A leucine on a strand of uridine kinase from Flaviflexus sits where both halves of this interface meet: an 89-residue minibinder pairs its first strand with that strand and lays its second helix alongside. No binding measurements enter this account; every structure and effect is a prediction.

Target: MKRTLANRIADLAPRPAIVTIDGLSGAGKTFLGEALVRELAAGGLHSLLLEVELWAHGWSDLTGAVDRVRRVVADLQEGSATTRTWNWWTESEEPPIVLHPRPVIIVVGCGAGQIPSHLSIWIDADEELRASRVSARDPYDWSEHWDEWARQEQRLLTQWDARAQADVRLTASPSGDLTASCEKSLGE

Starting binder: MRQEIELEVNFSKVRDFEAFLEEFRADMDTLRRHLKDRGFSDLEVEIVPDEEDPNKLTVYFSVSADEEDIDDLFLAILQFLFAILLRRR

Predicted starting complex, target first:
């Protein structure tokens, strides 16, 4: 590719450009969002990454997190936003912070697709891969809360099918039958 | 291992559909060449318009890749689409 990501979106209107990356836990959303931030910065275009779960007040509050981030994004489109993230370690709100708009705002996390955006992306991955990624990534055991969080993920999709409504959907899967497909093709 | 990546794109927000589609096909060809140069030499790409929604298309990528390559492939695809889709908004 001859052009940087920043160069490709230099004529964006409106600003800030709102991008959402949604998908079930373990689908790779945060990794992808962080990689996009780095690509934009390498091209000289600053972005703000908002991770939805940082606004969840515990394991039963995913809907609340989505509502809070929706307000943060709305405020950033008007200027600055004052907000408080959640410290999952101490189980309490952090002191208020002021977030300033950047040319690009990337919202990642389950439920991000509920938030109005200029570009909505859904990342699909199979359940076994998602579970493996969460297990390998997390330094402490989330297993007691996994089912409760997953129920909220599904509840959000029932309220608004962010997967079906996304502007872009990416899915990867192993092709287990490539050899069989080739044999069928040759046989014809 | 052979991997299949399915990319669905909704371009209902695009004002000039034929110009967009022509640019999109050219850009996919550029991406295809880029990925082949990076060592994904058996990459196959098929662009299939949606039979029910004229504003949607699906791109199928078929390639030999490890699981760790999947994130790189997604990033390459998104970097590319990011510019196209946001520019048309």

That leucine is the target's L170, initially touched by the binder's L7, F74, I77 and L78. The starting design is the first running best, and only beneficial variants are carried forward.

## Positions 5, 6 and 76

What follows from swapping I to N at position 5, E to Y at 6 and A to F at 76? The variant is predicted to be deleterious. Binder I5 packed against target A172, and E6 shared a backbone hydrogen bond with target T171. The binder now sits differently, and none of the new residues holds a steady contact.

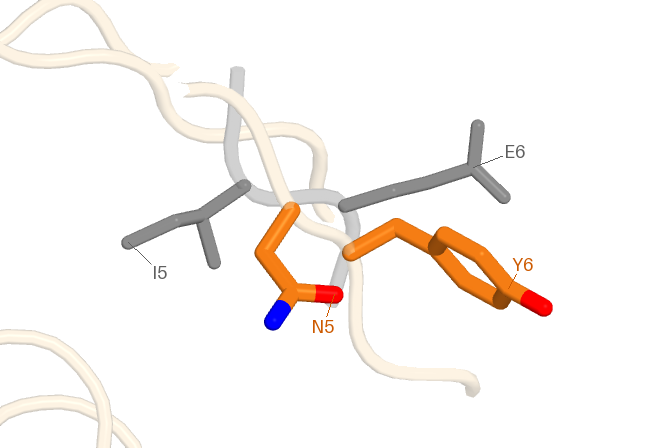
E to Y at 6 and I to N at 5, with old side chains gray, new ones orange and no target residue (otherwise blue) near enough to draw. Here and below, any dashes link polar atoms that lie close in one sampled model; the text counts only contacts that most of the models share.

## Positions 7 and 79

How about L to W at position 7 with Q to L at 79? The pair is predicted to be strongly deleterious. The old residues rested on target L170 and L5, respectively; now no reliable binding arrangement emerges. Tryptophan may be too bulky, though either swap could be responsible.

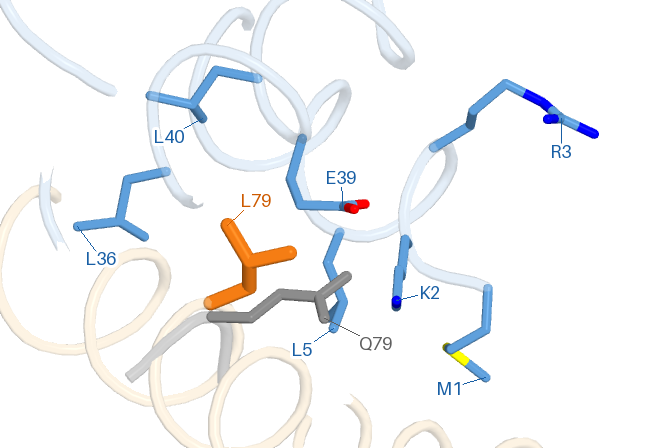
Q to L at 79, with target L5, L36, E39 and L40.

## Positions 81 and 87

What do L to V at position 81 and R to D at 87 bring? They are predicted to be beneficial and enter the running best. Binder V81 reaches target V168, where leucine had no lasting contact. R87 only grazed target L12, whereas D87 forms a salt bridge with target R3, despite the like-charged D11 nearby. Both changes plausibly help.

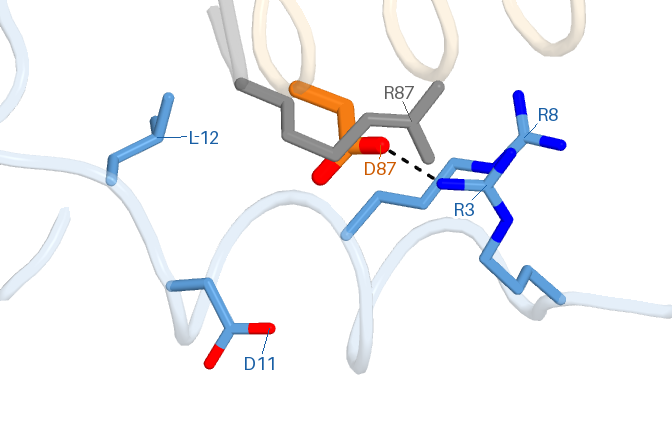
R to D at 87, with target R3, R8, D11 and L12.

## Position 82

And F to L at position 82? This swap is predicted to be beneficial and is kept. Phenylalanine touched target V19, L36, L119 and I121; leucine retains only L119, while binder L86 gains target R8. The contacts alone do not explain the improvement, but a smaller hydrophobic side chain may seat the helix more comfortably.

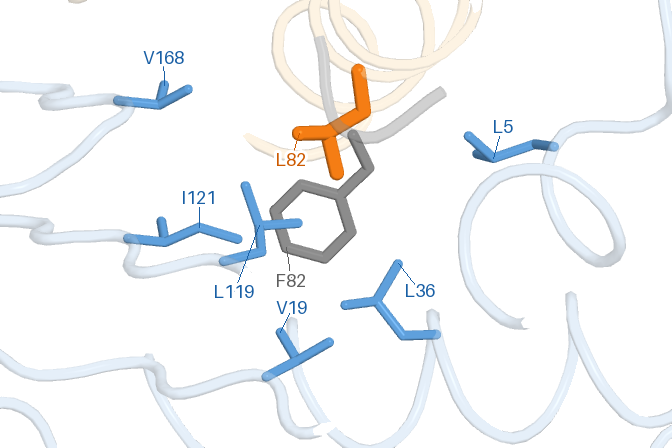
F to L at 82, with target V19, L36, L119 and I121.

## Positions 4, 56 and 89

What happens with E to Q at position 4, K to R at 56 and R to A at 89? The predicted effect is deleterious. Binder Q4 keeps its backbone bond to target S173 but loses S175. R56 bonds to target A164's backbone, yet approaches the positive R169. Alanine gives up binder R89's hydrogen bond to target H118 and salt bridge to D167. Any of these could cost something.

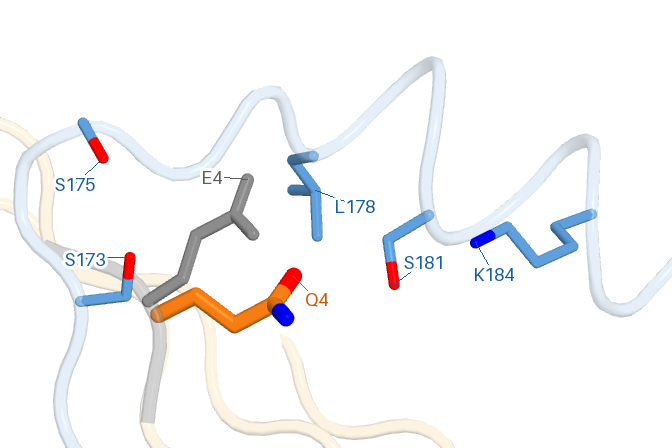
E to Q at 4, with target S173, S175 and L178.

## Positions 7, 8 and 23

How does the design take L to F at position 7, E to D at 8 and E to A at 23? The variant is predicted to be strongly deleterious. Binder F7 and D8 leave target L170 and R169 for W89 and N87, elsewhere on the kinase, and position 23 loses its salt bridge to target K2. A bulkier residue beside a shortened acid may disrupt the strand pairing.

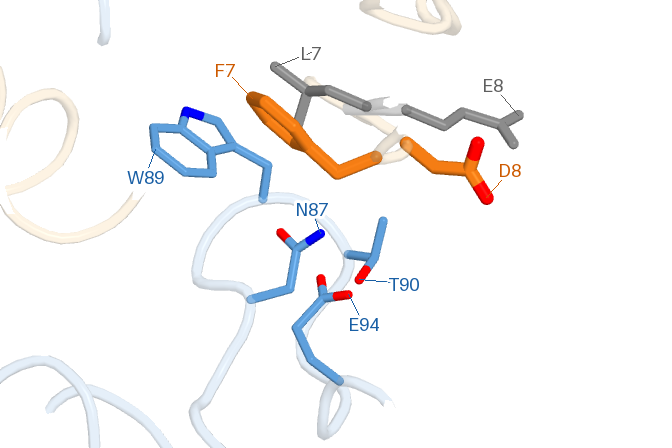
E to D at 8 and L to F at 7, with target N87, W89, T90 and E94.

## Positions 6, 71 and 74

What of E to M at position 6, D to L at 71 and F to P at 74? Together they are predicted to be strongly deleterious. Binder L71 still touches target F31 but cannot form aspartate's salt bridge with R133. F74 covered target L32, I123 and L170 through A172; proline, which tends to distort helices, keeps only I123. The strand also slips, pairing position 6 with target S173 instead of T171.

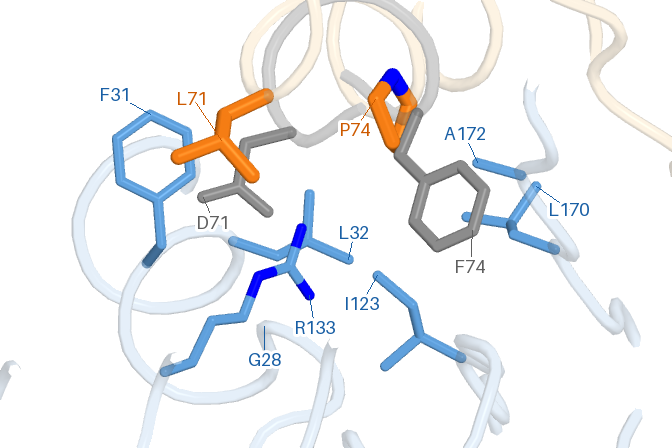
F to P at 74 and D to L at 71, with target F31, I123, R133 and L170.

## Position 23

What does E to P at position 23 do? It is predicted to be neutral, leaving the running best unchanged. The binder's first helix loses its salt bridge to target K2, which therefore seems dispensable.

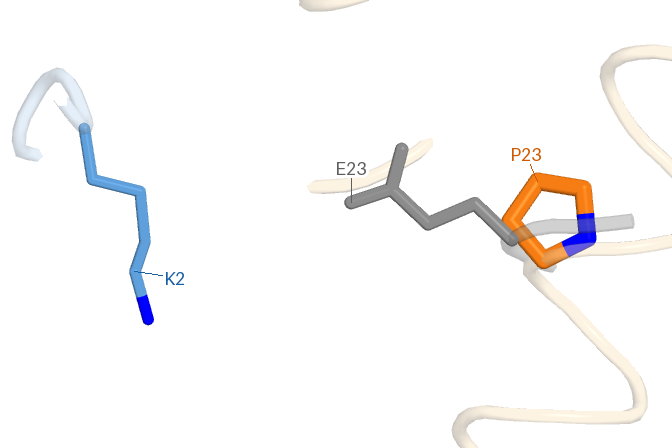
E to P at 23, with target K2.

## Position 7, glutamine

What results from L to Q at position 7? This single swap is predicted to be strongly deleterious. The binder relocates, with Q7 meeting target N87 and W89 instead of L170. A polar amide probably suits that hydrophobic neighbor poorly.

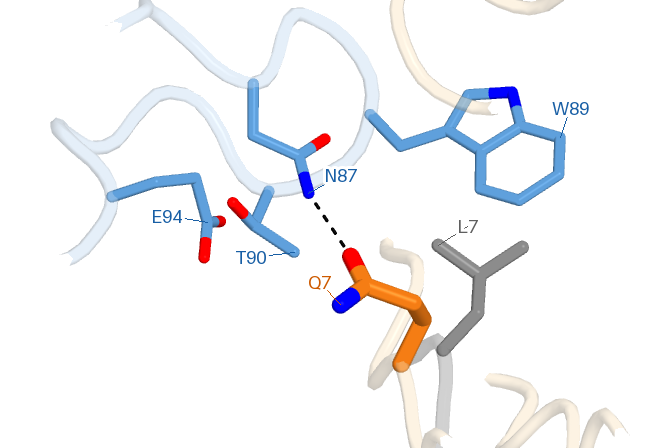
L to Q at 7, with target N87, W89, T90 and E94.

## Position 7, alanine

And L to A at position 7? The swap is predicted to be neutral and is not kept. Alanine only brushes target R169 and L170, and binder F74 loses target I123. Apparently, avoiding an ill-suited side chain here matters more than filling the space.

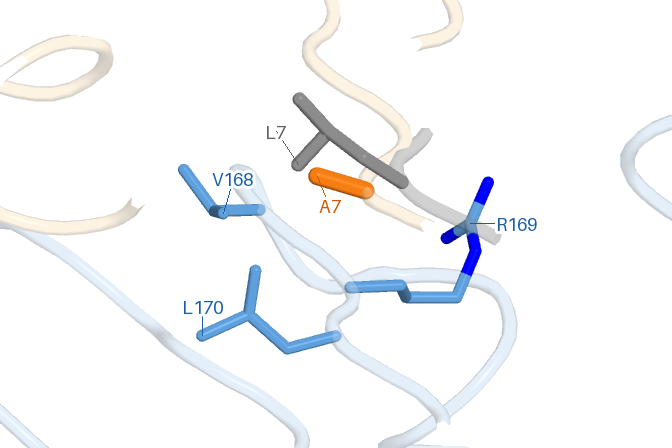
L to A at 7, with target V168, R169 and L170.

## Positions 4, 74 and 75

What comes of E to V at position 4, F to M at 74 and L to F at 75? The trio is predicted to be beneficial and joins the running best. Binder V4 adds contact with target L178. M74 covers less than phenylalanine did, keeping target L170 and A172. F75 trades target F31 for L36 and E39 while retaining L32 and A35. The hydrophobic bulk may be better distributed this way.

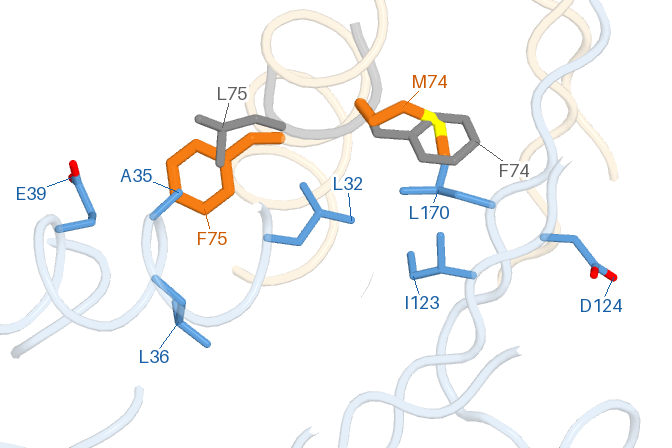
F to M at 74 and L to F at 75, with target L32, A35, L36, E39 and L170.

## Position 4

What if V goes back to E at position 4? The reversal is predicted to be neutral, so valine stays. Packing against target S175 and L178 disappears, but the backbone bond to S173 survives. The preceding gain thus probably comes from position 74, 75 or both.

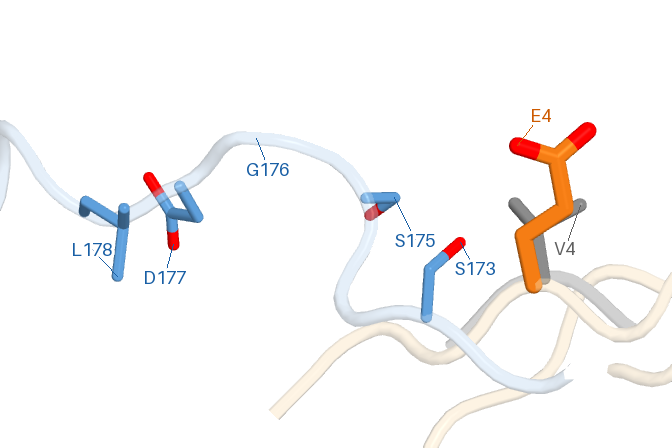
V to E at 4, with target S173, S175 and L178.

## Positions 44, 67 and 86

How do E to D at position 44, E to L at 67 and L to R at 86 fare? They are predicted to be strongly deleterious. Position 44 stays clear of the target, and binder L67 gains packing on target L129. However, L86 nestled against target R8, I9 and L12, whereas arginine lands near the positive R3 as the binder shifts. Lost packing and repulsion are plausible causes.

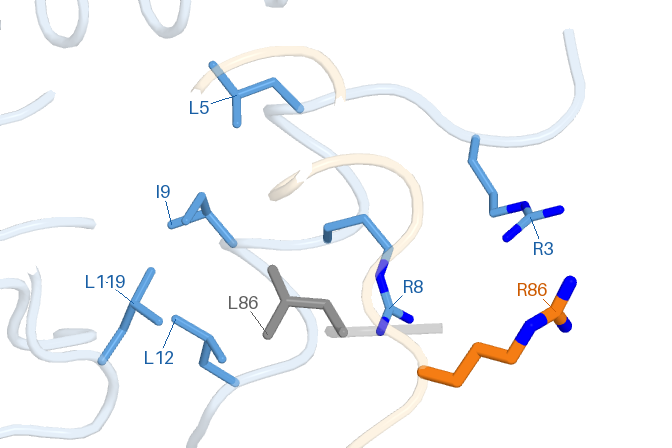
L to R at 86, with target R3, R8, I9 and L12.

## Positions 6 and 7

What about E to D at position 6 with L to T at 7? The prediction is deleterious. Threonine still touches target L170, but the strand slides by two residues: binder D6 pairs with target S173, and E8 with T171 instead of R169. These side chains may favor the original alignment less.

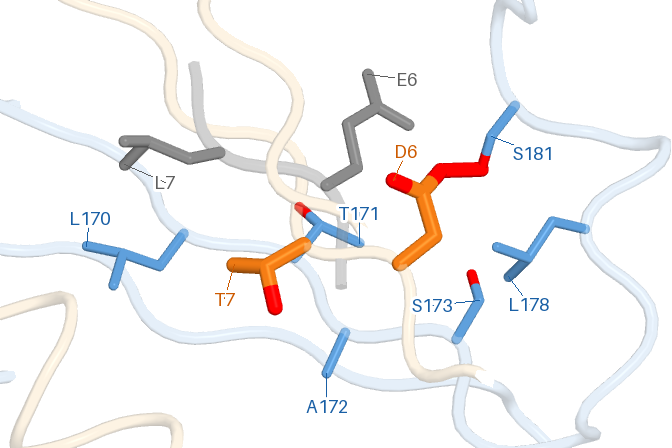
E to D at 6 and L to T at 7, with target L170, T171, A172 and S173.

## Positions 2, 13 and 48

What is the effect of R to N at position 2, K to R at 13 and V to Y at 48? This variant is predicted to be deleterious. Binder R13 preserves the salt bridge to target D167, and position 48 makes no steady contact. N2 loses arginine's backbone bond and packing with target S175, and the strand slides again, perhaps because its end is no longer anchored.

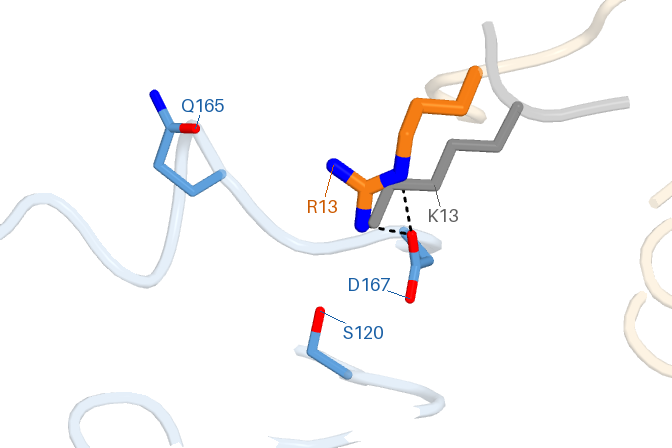
K to R at 13, with target S120, Q165 and D167.

## What this target wants

The best design carries V4, M74, F75, V81, L82 and D87. It is predicted to be far better than the start, with a confidently modelled interface.

Final binder: MRQVIELEVNFSKVRDFEAFLEEFRADMDTLRRHLKDRGFSDLEVEIVPDEEDPNKLTVYFSVSADEEDIDDLMFAILQFVLAILLDRR

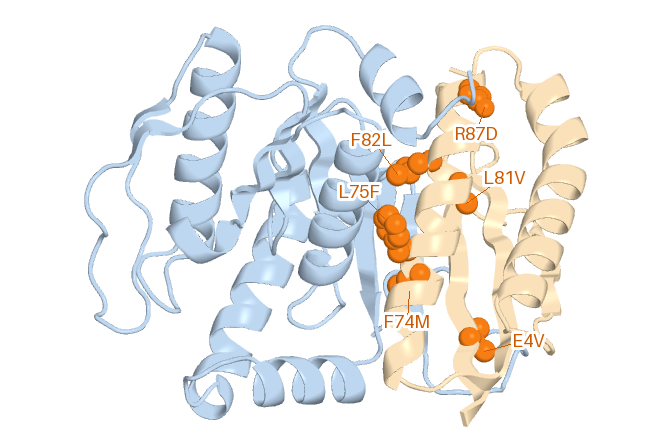
The final complex, with the target pale blue, the binder pale orange and the changed side chains as orange spheres.

The predictions favor a strand whose positions 2, 4, 6, 8 and 10 pair with target S175, S173, T171, R169 and D167. Position 7, against target L170, accepts leucine or alanine, while position 4 takes valine or glutamate.

On the helix, they favor hydrophobic side chains at 74, 75, 78, 82 and 86, with leucine preferred to phenylalanine at 82. Complementary charges border this surface: binder E8, D71 and D87 meet target R169, R133 and R3/R8, while binder K13 and R89 meet target D167.

They disfavor glutamine at 7 and variants that shift the strand pairing. Aromatics at 7, proline at 74 and arginine at 86 also look worth avoiding, although each appears only alongside other swaps.